Tuning an antibody against an SCP2 domain protein

The target is an SCP2 domain-containing protein from Alphaproteobacteria. The site is a mostly helical surface, bordered by a strand and loops, that mixes hydrophobic and charged side chains.

Target sequence: MLWKSRRDEAHMANTKKQMKPSSLARQAEDEIEALIRAALTPDVSLGAKLKFVHEGAGVVFIDGTKKPNVVHRRDEPADCTVHIDPVLNLAIFQQRADRTEAFRQGRIRIVGDVHVVGLLRPIMLRQSNATEDGFRE

Starting antibody Fv: VH: QITLKESGPTLVKPTQTLTLTCTVSGFSLTYYLVNWIRQPPGKALEWLGVIDFNGNQNYNAAFMSRLTITKDNSKNQVVLTMNNMDPVDTATYYCARSDGVQWLFYFDYWGQGTLVTVSS VL: DIQMTQSPSSLSASVGDRVTITCKASQDVNAAVAWYQQKPGKAPKLLIYDASNRRTGVPDRFSGSGYGTDFTFTISSLQPEDIATYFCQQDLRTPYTFGQGTKLEIK

Co-folded model of the target and the binder:
């Protein structure tokens, strides 16, 4: 299992004993949506349509052609679609799992323009900067 | 050892079509992107475009009406085709690698470059 | 398109000097800036990525900093082999764009 990282306790330990796999998937999807909404402030435009299709759960869709960006759960056509397990996706967003290794294992499938999903990099850079900002916490 | 090499050098006449082949070694086109970038003499680098590991194309709008990028993963080749060449298109053309899986679009390895001269 | 504006266009310095080159993005690129060295007749060489990370094998005298729109590249003690043109590049949004370059010469 690729969930092991220095931060995986906060996510998994709180819910592990009492949650079914489908409940873990839905909770991970909700957390991903919250991270995306927090990163997409009114002055940040994605400029494209991006969706995550979470295996065993639903869809998180970002309509970046709107200002402000619109986030919803409807499965509509996008410029880039990422197929991924939601628990893994959350771990990647939280830097608890390696995106390259997951891709090599066939756990991530990207359909469409990869440069569209790359527009989320400020979320990853902001989290990395906060982690490395002098005390790694 | 990671290498990229452009075909050429090439002399074309105005209105003709340029075709350049980038041959790569030491990495897989299934995991990395190969971009085309050019540099007119004494001028800034210009990103032309890329074909990603799924065959999707992203082109600089300034060139997209004339530009086609294709690849053959089994031959380790990425091909640039640019129609309707003009003397202002004279430049050194580079292919360069980026790590699209990590969402990193800076260019860590470059070919040596190939001179394309457009003159009658 | 995001414009990357470098300053100065050219610079003359002595061996041992501290050299500073700046790059300004026309819109927020967070830390998605790379710096390249290009010697005459050669391809660019990546030195710095994500604004401040040195590529493996790049000497410690090369450094970068910045976030948002304002970026700085520094050579702490100029060496004769550092004669080159230096470029910044944003890699957040297509089309990926480069600064016009700073030509560095030794006095």
């Amino acid at each position: 299992m690729l969930w092991k990282s220095r931060r995986d306790e906060a996510h998994m330990a709180n819910t592990k004993k009492q949650m079914k796999p489908s409940s873990l998937a839905r909770q991970a999807e909700d957390e991903i949506e919250a991270l995306i909404r927090a990163a997409l402030t009114p002055d940040v435009s994605l400029g494209a349509k991006l969706k995550f299709v979470h295996e065993g759960a639903g869809v998180v869709f970002i309509d970046g052609t709107k200002k402000p960006n619109v986030v919803h759960r409807r499965d509509e056509p996008a410029d880039c679609t990422v197929h991924i397990d939601p628990v893994l996706n959350l771990a990647i967003f939280q830097q608890r799992a390696d995106r390259t290794e997951a891709f090599r294992q066939g756990r991530i499938r990207i359909v469409g323009d990869v440069h569209v999903v790359g527009l989320l990099r400020p979320i990853m850079l902001r989290q990395s900067n906060a982690t490395e900002d002098g005390f790694r916490e | 050892q990671i290498t990229l090499k452009e075909s050429g050098p090439t002399l074309v006449k105005p209105t003709q079509t340029l075709t350049l082949t980038c041959t790569v070694s030491g990495f897989s086109l299934t995991y990395y992107l190969v971009n085309w970038i050019r540099q007119p003499p004494g001028k800034a680098l210009e990103w032309l475009g890329v074909i990603d590991f799924n065959g999707n194309q992203n082109y600089n709008a300034a060139f997209m009406s004339r530009l086609t990028i294709t690849k053959d993963n089994s031959k380790n080749q990425v091909v640039l085709t640019m129609n309707n060449m003009d003397p202002v298109d004279t430049a050194t053309y580079y292919c360069a690698r980026s790590d699209g899986v990590q969402w990193l679009f800076y260019f860590d390895y470059w070919g040596q470059g190939t001179l394309v001269t457009v003159s009658s | 398109d995001i414009q990357m504006t470098q300053s100065p266009s050219s610079l003359s310095a002595s061996v041992g000097d501290r050299v500073t080159i700046t790059c300004k993005a026309s819109q927020d690129v967070n830390a998605a800036v790379a710096w390249y060295q290009q010697k005459p007749g050669k391809a660019p060489k990546l030195l710095i990525y994500d604004a401040s990370n040195r590529r493996t094998g790049v000497p410690d005298r090369f450094s970068g900093s910045g976030y948002g729109t304002d970026f700085t590249f520094t050579i702490s003690s100029l060496q004769p082999e550092d004669i080159a043109t230096y470029f910044c590049q944003q890699d957040l949004r297509t089309p990926y764009t480069f600064g016009q370059g700073t030509k560095l010469e030794i006095k």

None of these antibodies has been made or assayed, so every structure and binding effect here is a prediction. Numbering runs sequentially along each chain, without an antibody scheme. Antibody residues are marked VH or VL, and unmarked residues belong to the target. Each mutant is built on the best design so far, called the template, and compared with it.

Q: What happens with T to S at position 30 and W to L at position 103 in VH, plus T to K at position 94 in VL?

A: The mutant ranks better and becomes the template. VL K94 keeps the threonine's contact with target H115 and adds a salt bridge to D113, while VH N58 loses its hydrogen bond to that aspartate. In CDR-H3, VH L103 still lies against R99, V117, G118 and M124, though it covers less than tryptophan did. VH position 30 stays peripheral. The new charge pair plausibly helps, but no change is isolated.

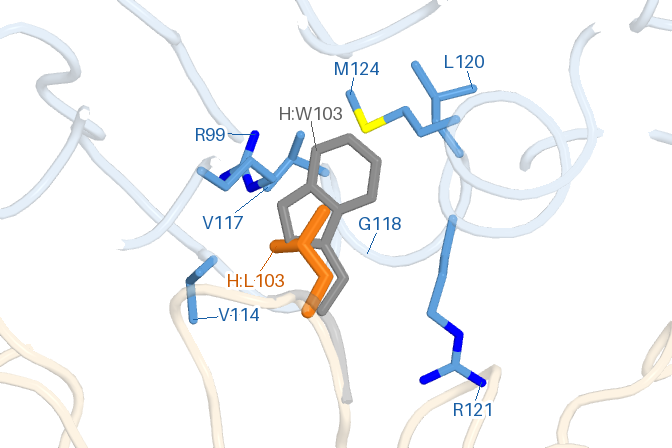
W to L at VH position 103, with the old side chain gray, the new one orange, and target residues including R99, V117 and M124 blue. In every panel, a dashed line is a polar contact in that particular model; some don't hold up in repeat predictions, and the text doesn't count them.

Q: How about S to A at position 30 and L to F at position 103 in VH, with K to T at position 94 in VL?

A: This ranks worse, so the template stays. VH F103 reaches the same residues as leucine, and VH A30 only grazes the target. VL T94 gives up the salt bridge to D113, a likely cost even though VH N58 regains its hydrogen bond there.

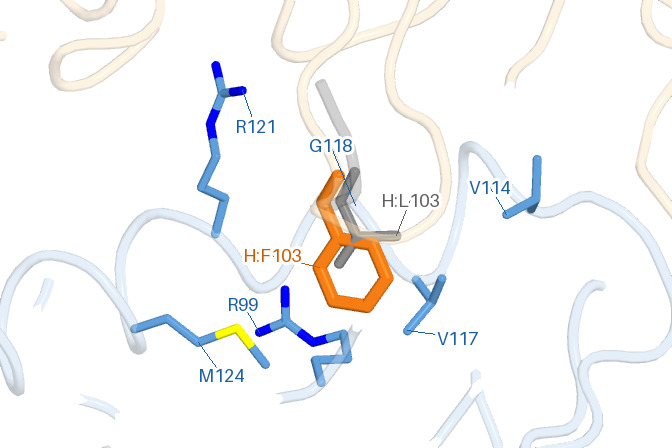
L to F at VH position 103, among target R99, V117, G118 and M124.

Q: What follows from S to R at VH position 30, with D to N at position 50 and D to Y at position 91 in VL?

A: These changes are expected to reduce affinity sharply and are dropped. In the template, VL D91 forms a salt bridge with target R121, and VL D50 sits nearby. Removing both negative charges may leave that arginine without a partner, but the mutant cannot be placed reliably on the target, so its contacts are unknown.

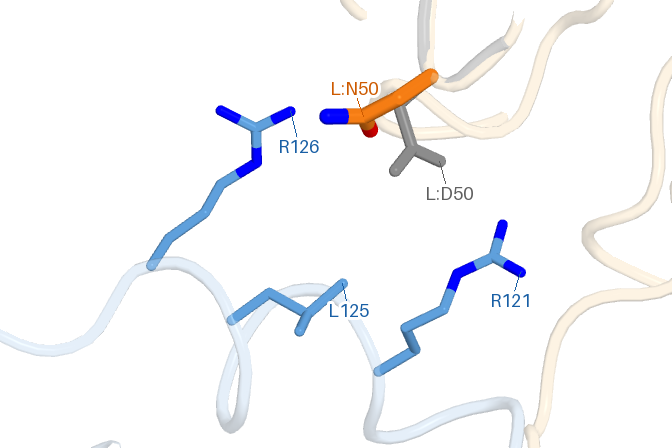
D to N at VL position 50, overlaid on the template's pose near target R121, L125 and R126.

Q: What if L to F at VH position 103 comes with A to N at position 31 and A to G at position 32 in VL?

A: It ranks worse and is set aside. VH F103 now meets target I110 and V114, losing leucine's contacts with G118 and M124 and the backbone hydrogen bond to R121. Neither new VL residue touches the target steadily. The ring may fit less well, although glycine could also loosen CDR-L1.

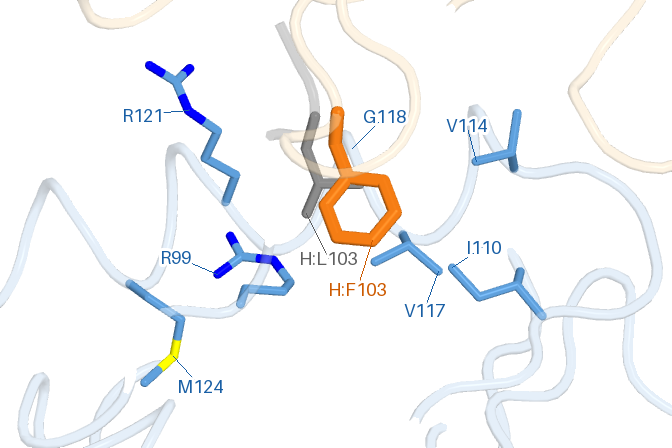
L to F at VH position 103, with target R99, I110, V114 and V117.

Q: How does the antibody fare with F to L at VH position 53, plus A to F at position 32 and D to L at position 91 in VL?

A: Reduced affinity is expected, and the template stands. VL F32 gains contact with target L119 and P122, and VH L53 still meets target F103. However, VL L91 trades the R121 salt bridge for a backbone hydrogen bond to H115. The added hydrophobic contact apparently cannot repay this and other losses.

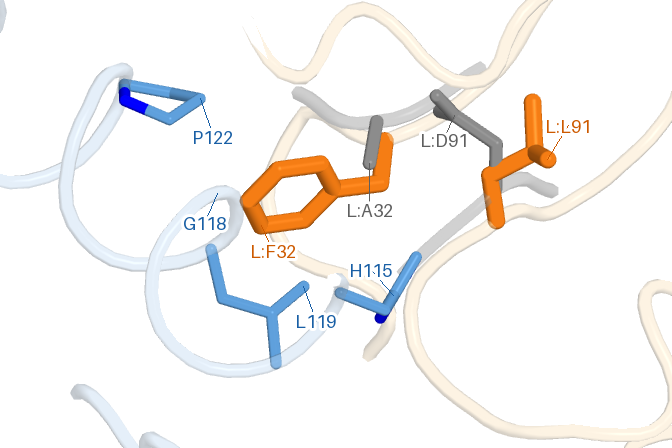
A to F at VL position 32 and D to L at VL position 91, near target H115, L119 and P122, with the old binder overlaid on the new pose.

Q: What does R to Y at VL position 93 do alone?

A: The ranking hardly moves, and arginine stays. Tyrosine preserves the contact with target L119 but loses the hydrogen bonds to the backbone of S45 and L46. Those bonds may be worth little, as often happens where water can replace them.

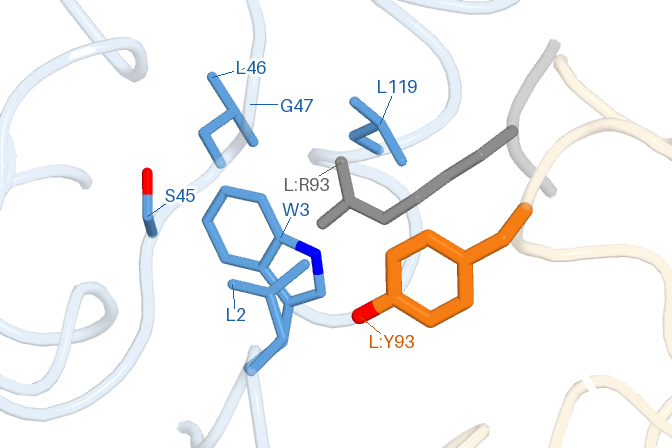
R to Y at VL position 93, beside target S45, L46 and L119.

Q: And Y to W at VL position 96?

A: This mutant ranks about the same and is not adopted. Either ring rests against target H115, but only tyrosine hydrogen bonds to it. Aromatic contact seems sufficient at this CDR-L3 position.

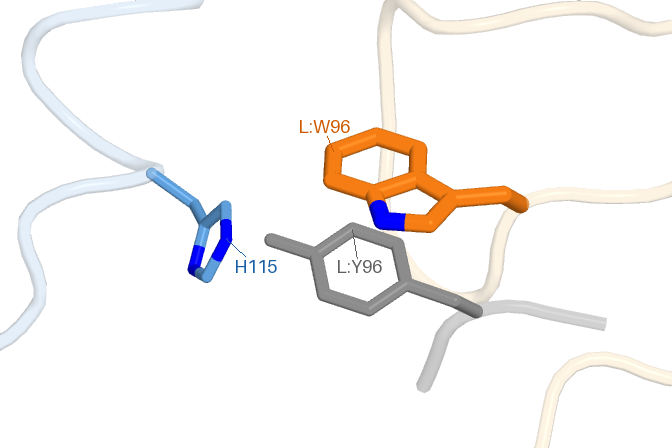
Y to W at VL position 96, next to target H115.

Q: What comes of V to M at position 101, L to E at position 103 and F to Q at position 105, all in VH?

A: The result ranks far worse and is discarded. VH M101 extends to target I110, but VH E103 abandons the patch around V117 and M124, and VH Q105 only brushes H115, where phenylalanine sat snugly. The antibody shifts, and VL D91 loses its salt bridge to R121. Polar side chains probably suit these CDR-H3 positions poorly, since burying them means stripping away water.

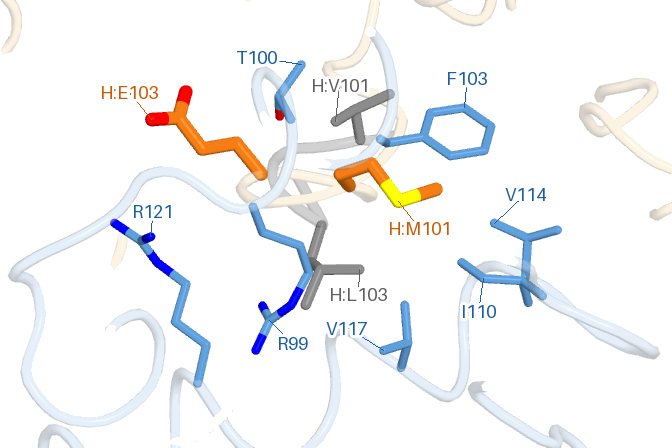
V to M at VH position 101 and L to E at VH position 103, with target R99, F103, I110 and R121.

Q: What about Y to F at position 31 and D to Q at position 99 in VH, with K to T at VL position 94?

A: A large reduction in affinity is predicted, so none is kept. VH F31 retains the contacts with target F103 and R104, but VL T94 loses the D113 salt bridge and the pose moves. VH D99 had no stable target contact, and its replacement only skims E132 and G134. The aspartate might support the shape of CDR-H3, but contacts alone do not explain so large a drop.

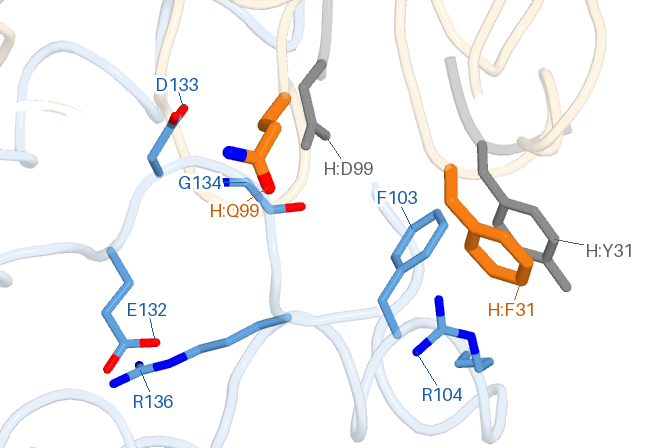
Y to F at VH position 31 and D to Q at VH position 99, with target F103, R104, E132 and G134.

Q: Where do Y to I at position 32 and L to Q at position 104 in VH, plus A to V at VL position 31, lead?

A: Together they are expected to enhance affinity, and all enter the template. VH Q104 has less contact with target R121 than leucine had, while VH L103 now settles against that arginine. VL V31 just reaches L125, and VH position 32 has no lasting contact before or after. These small shifts offer no clear cause.

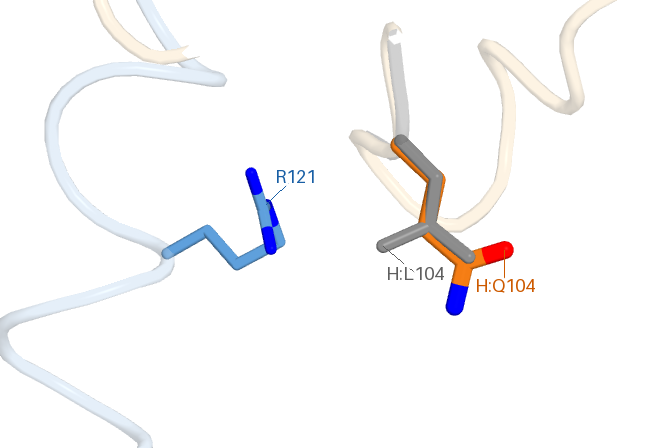
L to Q at VH position 104, beside target R121.

Q: What is the effect of L to G at VH position 33?

A: It ranks better and is carried forward. Leucine only grazed target H115, and glycine makes no steady contact. VH D52, however, now lies against V114 and H115 and hydrogen bonds to the histidine, while VH N56 loses a hydrogen bond to the G112 backbone. Removing bulk from CDR-H1 seems to let a neighboring loop fit more closely.

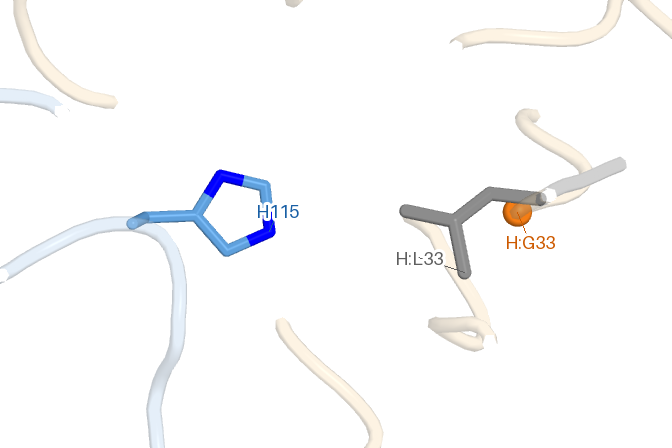
L to G at VH position 33, near target H115.

Q: How does D to Y at VH position 52 do alongside R to N at position 93 and K to F at position 94 in VL?

A: The combination ranks worse, leaving the template unchanged. VH Y52 keeps target V114 but lets go of H115, and VL F94 cannot form the D113 salt bridge. VL N93 exchanges its contacts with S45, L46 and L119 for a hydrogen bond to H115. The rings probably substitute poorly for polar partners, though the blame cannot be divided.

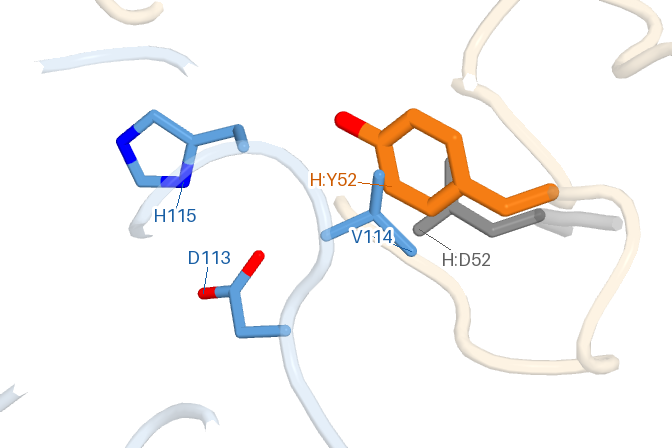
D to Y at VH position 52, facing target D113, V114 and H115.

Q: What happens with N to Y at VL position 30?

A: Predicted affinity is essentially unchanged, and asparagine remains. Tyrosine keeps target P122 and adds V44, I123 and R126. Meanwhile, VL D28 approaches the like-charged D43, and VH L103 loses M124, which may cancel the benefit of a wider interface.

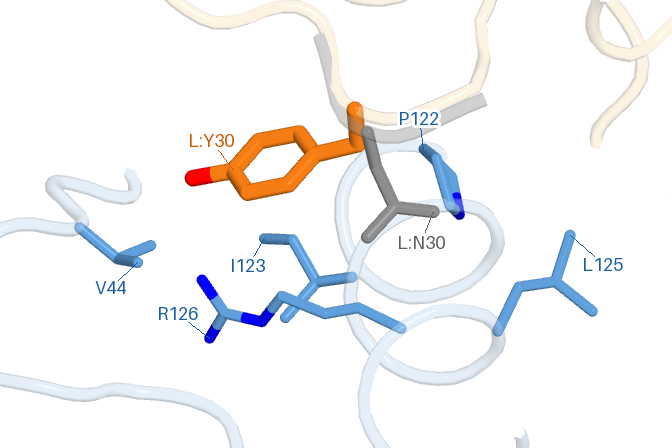
N to Y at VL position 30, among target V44, P122, I123 and R126.

Q: What results from Y to I at position 31 and F to S at position 53 in VH, with D to N at VL position 50?

A: The mutant ranks far worse, and the template holds. Both VH rings lay against target F103, with tyrosine also covering R104 and phenylalanine I110 and V114. VH I31 now only skims target F103, VH S53 has no stable contact, and VL N50 loses the salt bridge to R121. Uncovering a hydrophobic patch and breaking a charge pair could both contribute.

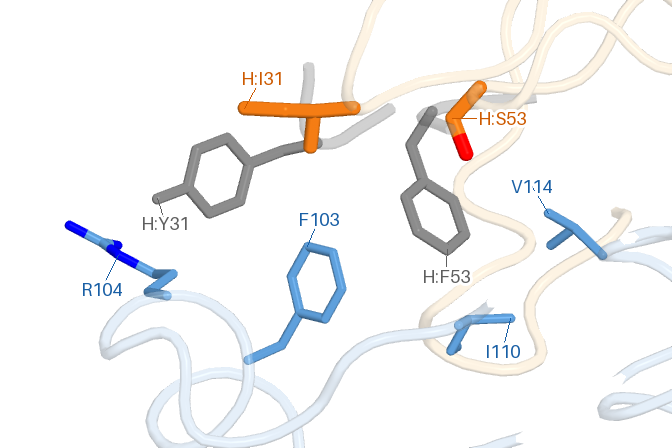
Y to I at VH position 31 and F to S at VH position 53, with target F103, R104, I110 and V114.

Q: How about N to S at VH position 58?

A: It ranks about level with the template, which is retained. Asparagine rests against target H115, whereas the shorter serine scarcely reaches it or D113. That contact appears dispensable.

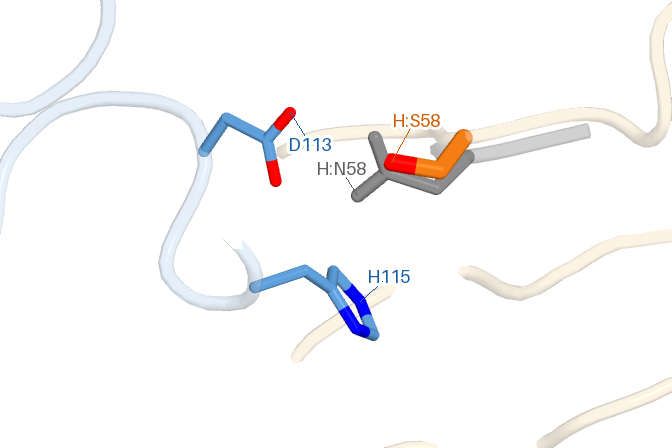
N to S at VH position 58, near target D113 and H115.

Q: What does L to Q at VH position 103 do?

A: This change is expected to reduce affinity, so leucine stays. Glutamine keeps most of leucine's contacts but loses target M124, and VH V101 loses its backbone hydrogen bond to R99. Other mutants lose M124 without a drop, so the likelier cost is placing a polar amide against the nonpolar surface around V117.

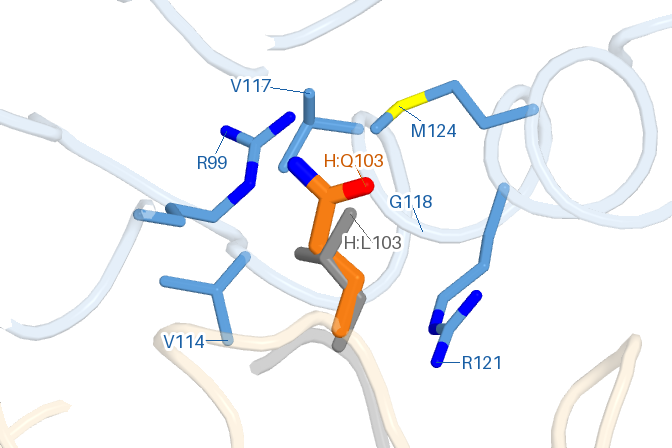
L to Q at VH position 103, among target R99, V117, R121 and M124.

The best design is the template that gained glycine at VH position 33. It ranks far better than the start and has a confidently predicted interface. Its new residues are S30, I32, G33, L103 and Q104 in VH, and V31 and K94 in VL.

Final antibody Fv: VH: QITLKESGPTLVKPTQTLTLTCTVSGFSLSYIGVNWIRQPPGKALEWLGVIDFNGNQNYNAAFMSRLTITKDNSKNQVVLTMNNMDPVDTATYYCARSDGVQLQFYFDYWGQGTLVTVSS VL: DIQMTQSPSSLSASVGDRVTITCKASQDVNVAVAWYQQKPGKAPKLLIYDASNRRTGVPDRFSGSGYGTDFTFTISSLQPEDIATYFCQQDLRKPYTFGQGTKLEIK

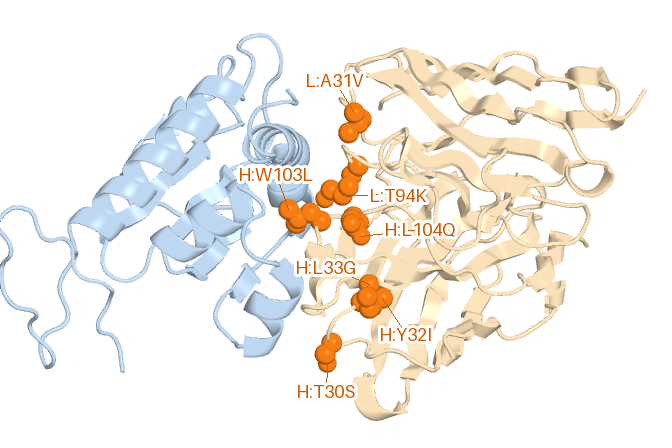
The final complex, with the target pale blue, the antibody pale orange, and side chains that differ from the start as orange spheres.

For this target, the predictions favor hydrophobic contact flanked by matched charges. That means leucine at VH position 103 against V117 and G118, and aromatic rings at VH positions 31 and 53 over target F103. VL D50 and VL D91 pair with R121, and VL K94 with D113. Around H115, the preferred arrangement has rings at VH position 105 and VL position 96, plus a hydrogen bond from VH D52, for which glycine at VH position 33 seems to make room. Many of these preferences are inferred from combined changes. The predictions argue against polar side chains at VH position 103, against stripping away the rings, and against giving up a salt bridge for extra hydrophobic bulk.